# Reading a minibinder interface on a Leptospira thioesterase domain

An arginine stands out on this part of the target, a thioesterase domain-containing protein from Leptospira. Its charged side chain projects from a β-strand whose backbone is open to pairing, close to a patch of aromatic and aliphatic residues. The designs below were variants of a 91-residue minibinder placed against that surface. All structures and changes in binding described here were predicted by computation, and none was measured.

Target sequence, possibly one domain of the protein: MANQKDLEDMQKEWEKFSKAAPGLKVPPPAFKELSGEFVSYVRKKEMVCSFYVEPRFSNPMGVFQGGFLAAAFDNTFGPLCYLAAGKPTTTLELSVSYIRMVKENQRITVHAKVVARGNQHIYLEGESFDEEGKLLAKSTTQVLILRIPSGVA

Starting binder sequence: SSTSTFRFVDDDITAILTTTRTPNPDGTTDLVGTIEASKKKKSATLKVYGIRNKKGYSSIKSIEKVTKENAFLFEDAFDDLIFFFLWQGRR

The two are predicted to dock like this:
């Protein structure tokens, strides 16, 4: 049975951790620019994010440009890879197959999952859906896990 | 103010983080996170308080006390939940 001092010590350790890590793991500017939100996370396995399709990201026909949808995938893969690897990663390959045109002025979701992980690489798949749950695109990515020298602060 | 929800899952732990953001006149934003979690037969609710400064960086102000009921959160899931709390606060 934990005594009062043990509980107080645990609380102090978490308060120190919280203050020592301000702004760590902040989202990339592109995540914020696409109005990104984290929806759900299955530890080291799956990530769901949502993004808002503003008119400024559309082509002249009012259709969300494919490059920005690719960025939405990449910004969902990135956090999942970092959390799964416990280390920084860099993208080696990103492929997107576009299935439906994405109308502006809606919030879309991107579902990512880890498919395979090796010693130095992670392979992921993703799907994106519109507000009605219709499939918009599929994506794959392969990332390299970066080695961090010892003594990093 | 705005409110976001986020679902976390790890094996036998399920948690929902609800983050409320309240802008202040000085350009900062108050952040309140409510974590509702369960692990097997245990369940707990925990509040976390944070702030986003004018430059957009979020940090923790305070955390509710550790108890026997919520200790499993601090052992198993809290670091991931705090990661997402701070990211949610950057809206």

The arginine was target Arg43, and in the starting model it formed salt bridges with binder Asp10, Asp79 and Asp80. The binder's first strand paired with the target backbone at Val39, Tyr41 and Arg43. Its helix laid nonpolar side chains against target residues including Trp14, Phe38 and Leu83, while its fifth strand and the following loop ran past the target's N-terminal helix.

## 1. F83D

Replacing Phe83 in the binder's helix with aspartate was expected to reduce affinity relative to the starting design. The phenylalanine had rested against target Leu83, whereas the aspartate found no lasting partner. The binder shifted, gaining a salt bridge from its Asp76 to target Arg43 but losing the contacts of its Ile60 and Val66 with the target's N-terminal helix. A carboxylate was probably a poor match for a leucine surface, which offers nothing to replace the water around a charge. Phe83 was kept.

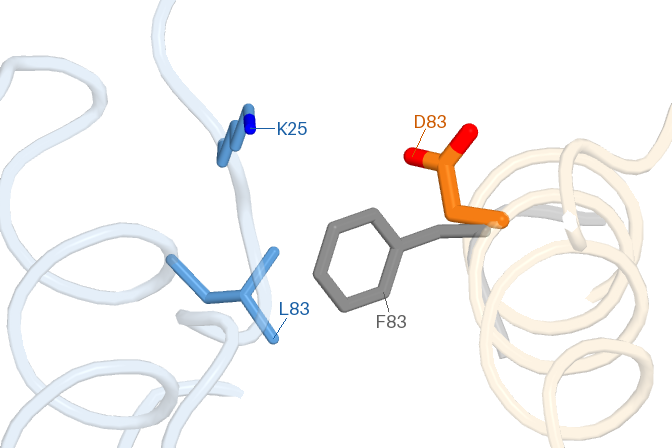
F83D is shown near target Lys25 and Leu83, with the old side chain in gray, the new one in orange and target residues in blue. Here and below, any dashes link polar atoms that lie close in one sampled model; the text goes by what most predictions agree on, which may be fewer bonds.

## 2. K61Y

The K61Y mutation, in the binder's fifth strand, lowered the predicted affinity. Lys61 had only grazed target Lys19, and the tyrosine made no stable contact. Farther away, binder Gln88 gained contact with target Phe38, but binder Trp87 left target Val26 and binder Arg91 lost its salt bridge to target Glu37. Those distant losses may have mattered, although the local contacts did not explain them. The starting design remained the best so far.

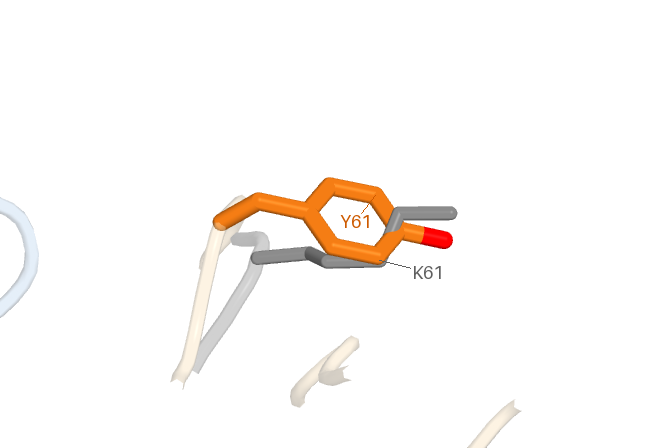
K61Y is shown with no target residue close enough to draw.

## 3. S58F

With phenylalanine in place of Ser58, also in the binder's fifth strand, affinity was expected to stay about the same. The serine had brushed target Gly23, and the larger ring settled on nothing. The salt bridge from binder Asp79 to target Arg43 disappeared without an evident net cost. A hydrophobic side chain generally helps only if it has a surface to cover, and this one apparently had none. The mutation was not carried forward.

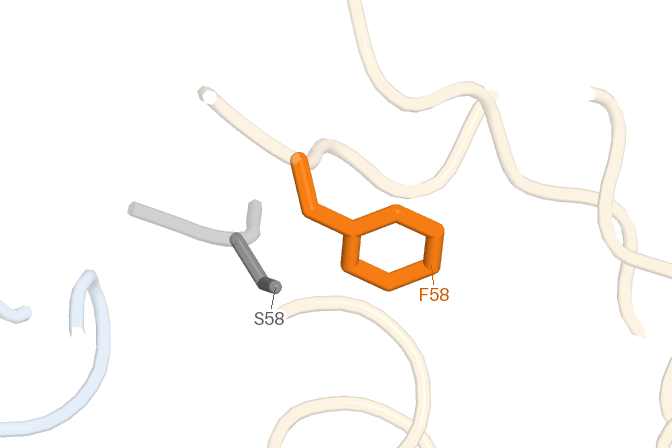
S58F is shown alone, as no target residue lay near enough to include.

## 4. S4N

Near the beginning of the binder's first strand, S4N left predicted affinity essentially unchanged. Neither serine nor asparagine held a steady contact with the target, though elsewhere binder Asp80 came to lie against target Tyr41. Exchanging small polar residues at the margin of the interface plausibly altered little, and Ser4 stayed.

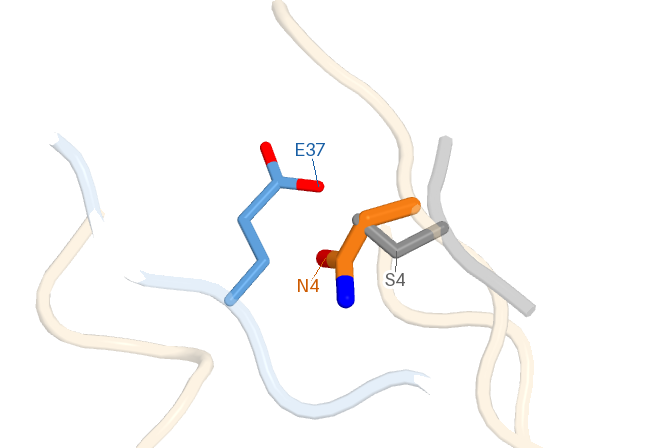
S4N is shown with target Glu37.

## 5. R7Y

Changing the binder's Arg7 to tyrosine was expected to reduce affinity greatly. The arginine had sat in the paired stretch of the first strand, its backbone hydrogen-bonded to target Val39 and Tyr41 while it also touched target Ser40. The variant could not be placed on the target with confidence, so there were no new contacts to compare. Tyrosine can form the same backbone bonds, which suggests a side-chain cause, perhaps the rigid ring or the lost charge. Arg7 was retained.

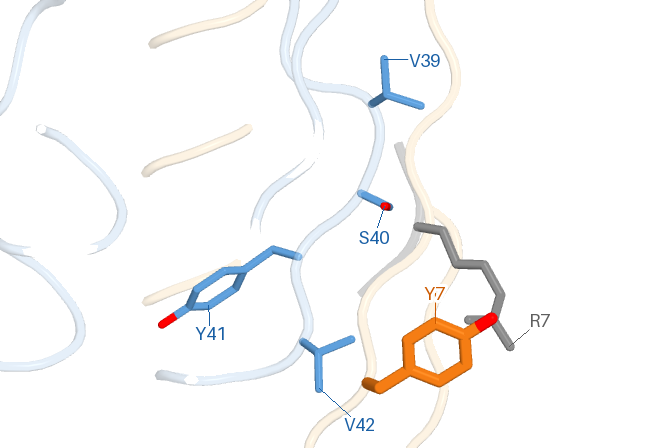
R7Y is laid onto the earlier design's pose, beside target Val39, Ser40, Tyr41 and Val42.

## 6. F6Y

At the neighbouring binder position, F6Y brought a large drop in expected affinity. Phe6 had lain along target Phe38, Val39, Ser40 and Tyr41, and with tyrosine there the model gave no reliable binding arrangement. The two residues differ only by a hydroxyl group. One reasonable inference is that the ring already filled the available space, leaving no room for a longer side chain with a polar tip. The mutation was dropped.

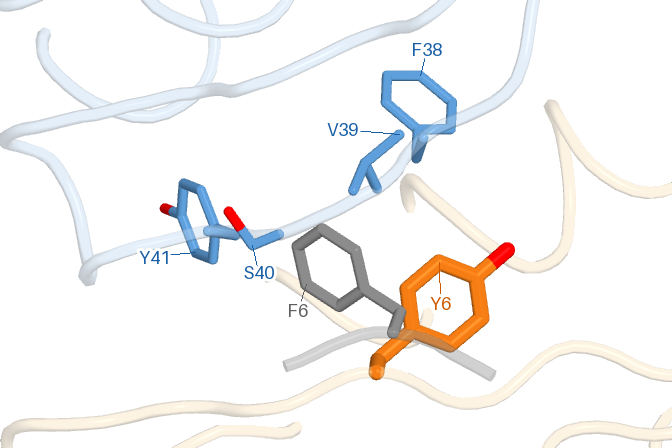
F6Y is shown with target Phe38, Val39, Ser40 and Tyr41.

## 7. T5W

A tryptophan replacing Thr5 in the binder's first strand was expected to reduce affinity. Threonine had made glancing contact with target Phe38 and Val39, and tryptophan, despite its size, merely skimmed Phe38. Binder Asp80 gained a hydrogen bond to target Tyr41, but binder Phe6 lost its packing against target Ser40 and Tyr41. The added bulk seems to have disturbed its neighbour without burying useful surface of its own. Thr5 stayed in place.

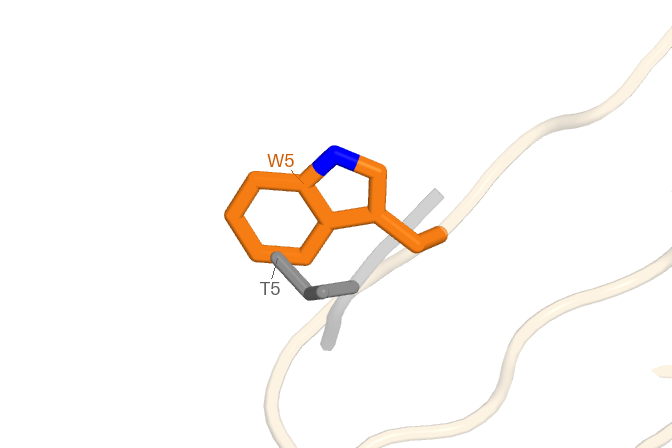
T5W is shown without target residues, none being close enough to draw.

## 8. F8Q

Predicted affinity fell when the binder's Phe8 became glutamine. The ring had spanned target Tyr41 and Arg43, while glutamine kept hold of Tyr41 alone. The binder moved, and although it made new contacts elsewhere, its Val9 lost both a backbone hydrogen bond to target Arg43 and contact with target Val42. An aromatic face can lie favorably against tyrosine and arginine alike, so Phe8 may have been steadying this end of the strand pairing. The starting design was still the best so far.

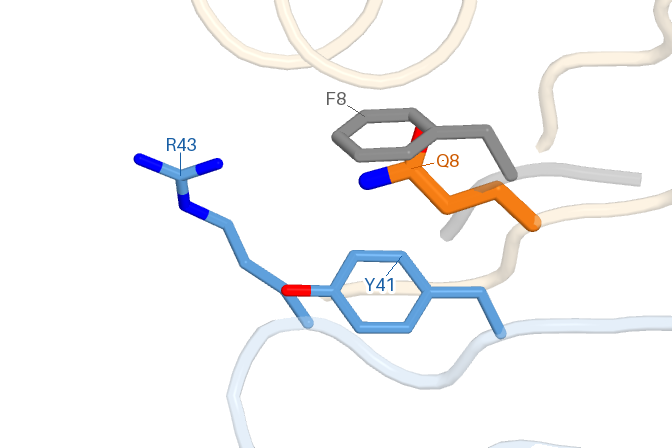
F8Q is shown with target Tyr41 and Arg43.

## 9. F6L

Leucine at the binder's position 6 was expected to enhance affinity. Where phenylalanine had touched the whole stretch from target Phe38 to Tyr41, leucine touched only Phe38 and Ser40. Meanwhile the binder's helix gained contacts, with Asp80 meeting target Tyr41 and Phe83 meeting target Pro79.

Read alongside F6Y, this suggests a tight, nonpolar space in which a smaller side chain let the rest of the binder sit better. A residue can touch less of the target and still improve the predicted interface. F6L was carried forward in the new best design so far.

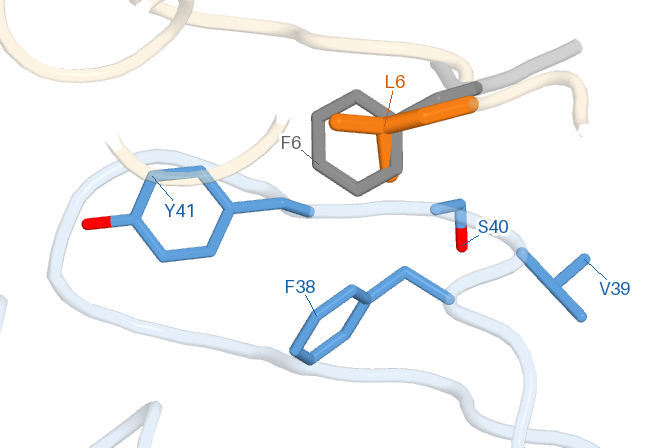
F6L is shown against target Phe38, Val39, Ser40 and Tyr41.

## 10. F84D

Added to the F6L design, F84D was expected to reduce affinity sharply. From the binder's helix, Phe84 had reached into a cluster formed by target Phe38, Tyr41, Met47 and Leu83. No trustworthy placement emerged for the aspartate variant. The likely reason is that the mutation removed hydrophobic packing and put a charge where burial would be costly. The F6L design stood.

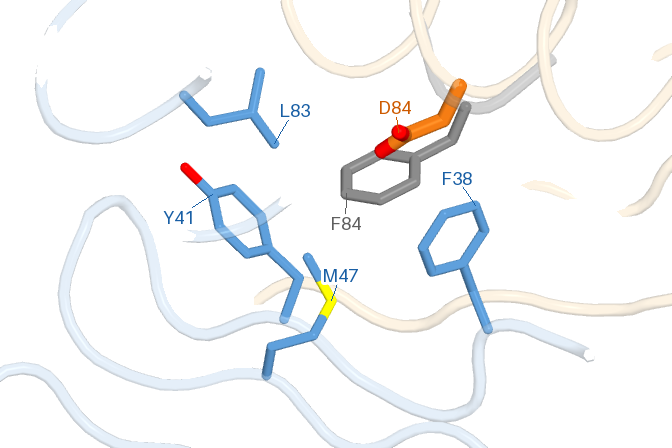
F84D is overlaid on the earlier design's pose, with target Phe38, Tyr41, Met47 and Leu83.

## 11. F84M

Methionine at the same binder position, again on the F6L background, was expected to enhance affinity greatly. It kept phenylalanine's contacts with target Phe38, Tyr41 and Leu83, though not with Met47. Elsewhere, binder Lys55 gained a backbone hydrogen bond to target Lys32, binder Ser58 paired its backbone with target Val26, and binder Asp76 formed a salt bridge with target Arg43. Binder Trp87 and Arg90 drew away from target Pro27.

Methionine is nonpolar, unlike aspartate, and more pliable than phenylalanine. It may therefore have satisfied the hydrophobic cluster while allowing other parts of the binder to engage. F6L/F84M became the best design so far.

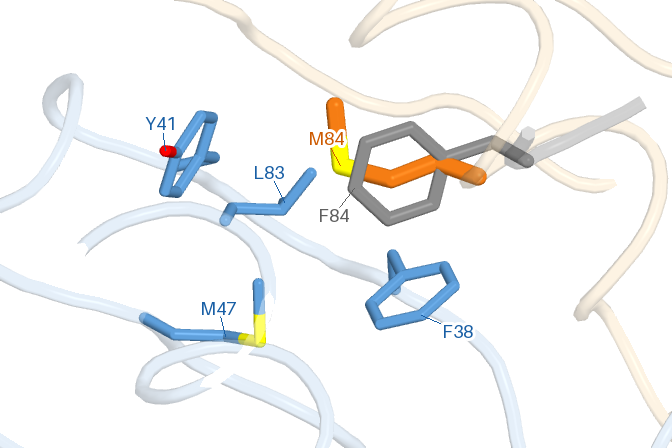
F84M is shown among target Phe38, Tyr41, Met47 and Leu83.

## 12. E64F

Compared with F6L/F84M, a design adding E64F in the binder's fifth strand had lower predicted affinity. Glu64 had scarcely reached target Gln11, and phenylalanine made no consistent contact. Binder Arg52 gained packing on target Pro27, but the bond from binder Lys55 to target Lys32 was lost, as were the contacts of binder Ile60 with target Ser18 and binder Val66 with target Leu7. These scattered changes offered no clear cause, beyond showing that the new ring went unused by the target. Glu64 was kept.

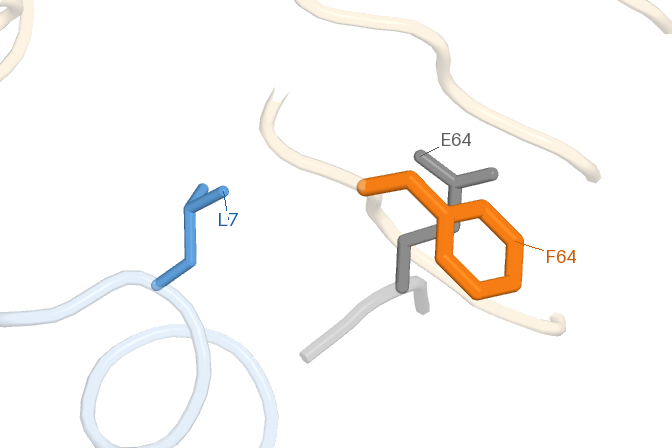
E64F is shown with target Leu7.

## 13. K65L

One residue further along the binder, K65L was expected to enhance affinity over F6L/F84M. Lysine had lightly touched target Gln11, whereas leucine packed against target Leu7 in the N-terminal helix. Binder Ile63 gained contact with target Trp14 and binder Tyr57 with target Val26, while binder Val66 let go of target Leu7, Met10 and Gln11. Removing a long, charged side chain may have allowed the strand to settle differently against the helix. The mutation was kept, making F6L/K65L/F84M the best design so far.

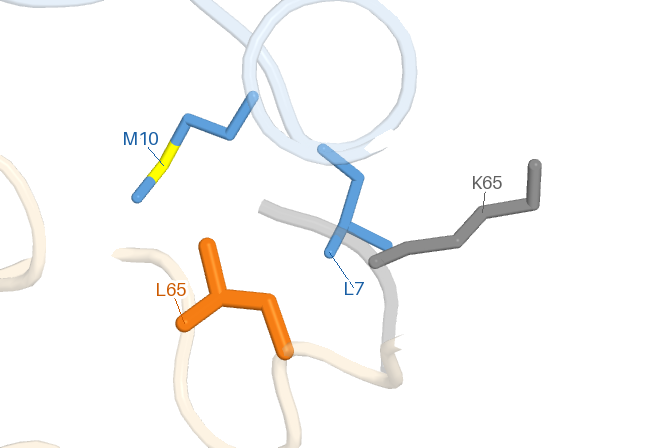
K65L is shown with target Leu7 and Met10, the old binder laid onto the new pose.

## 14. L65S

Exchanging that binder leucine for serine made no appreciable difference to expected affinity. Serine still touched target Leu7, just as leucine had. This refined the reading of K65L: if a small polar residue served about as well, the earlier gain probably owed more to the removal of lysine than to leucine's hydrophobicity. Leu65 remained in the best design so far.

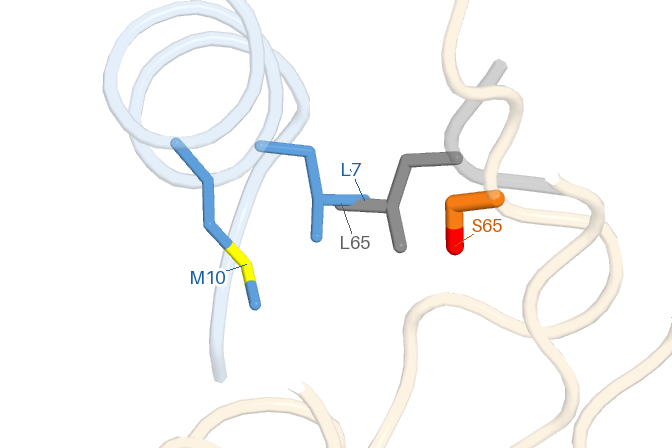
L65S is shown beside target Leu7 and Met10.

## 15. V9Q

In the binder's first strand, V9Q was expected to reduce affinity substantially. Glutamine preserved valine's backbone hydrogen bonds to target Tyr41 and Arg43 and even added contact with target Val42. However, binder Asp76 traded its packing and salt bridge with target Arg43 for a backbone hydrogen bond, and binder Tyr57 left target Val26. The contacts did not fully account for so large an effect. Valine's branched side chain favors β-strands, so glutamine may have supported this segment less well. Val9 was retained.

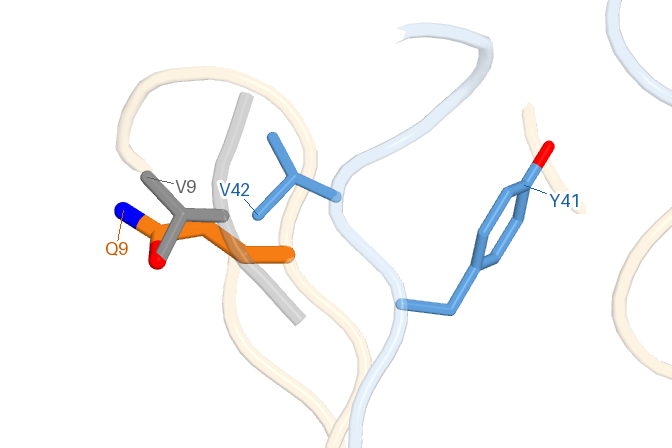
V9Q is shown with target Tyr41 and Val42.

## The resulting design

The best design overall was F6L/K65L/F84M, with a predicted affinity far above that of the start.

Its sequence: SSTSTLRFVDDDITAILTTTRTPNPDGTTDLVGTIEASKKKKSATLKVYGIRNKKGYSSIKSIELVTKENAFLFEDAFDDLIFMFLWQGRR

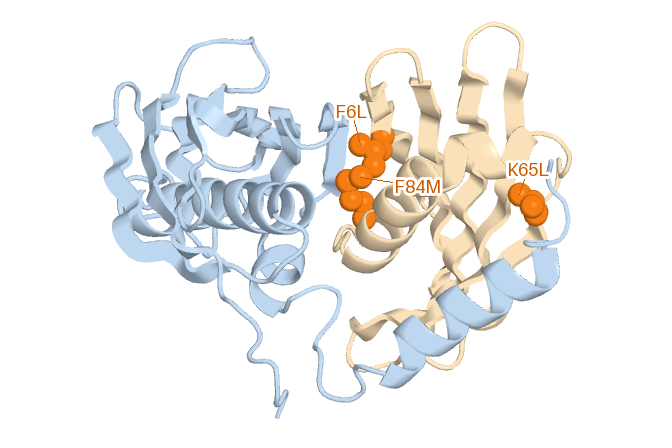
The whole final complex is shown with the target in pale blue, the binder in pale orange and the side chains that differ from the start as orange spheres.

## What this target wants from a binder

The predictions favor a binder strand that pairs with target Val39, Tyr41 and Arg43 through the backbone of binder positions 7 and 9. Side chains mattered along this stretch too. The preferred set was a compact, nonpolar leucine at 6, arginine at 7, an aromatic ring at 8 and a β-branched valine at 9. Acidic binder residues at 10, 76 and 80 surrounded target Arg43 in the final model, although no mutation tested them.

On the binder's helix, the predictions favor nonpolar residues facing the patch around target Phe38, Tyr41 and Leu83, with phenylalanine at 83 and flexible methionine at 84. Binder Trp87, also untested, extended this packing to target Pro28 and Phe31. Near target Leu7, binder position 65 fared better with leucine than with lysine, and about equally well with serine.

The changes to avoid, on these predictions, are aspartate at binder positions 83 or 84, tyrosine at 6 or 7, and glutamine at 8 or 9. Large aromatic residues at the marginal positions 5, 58, 61 and 64 were neutral at best. The models rewarded a better fit at the existing interface over extra bulk around its edge.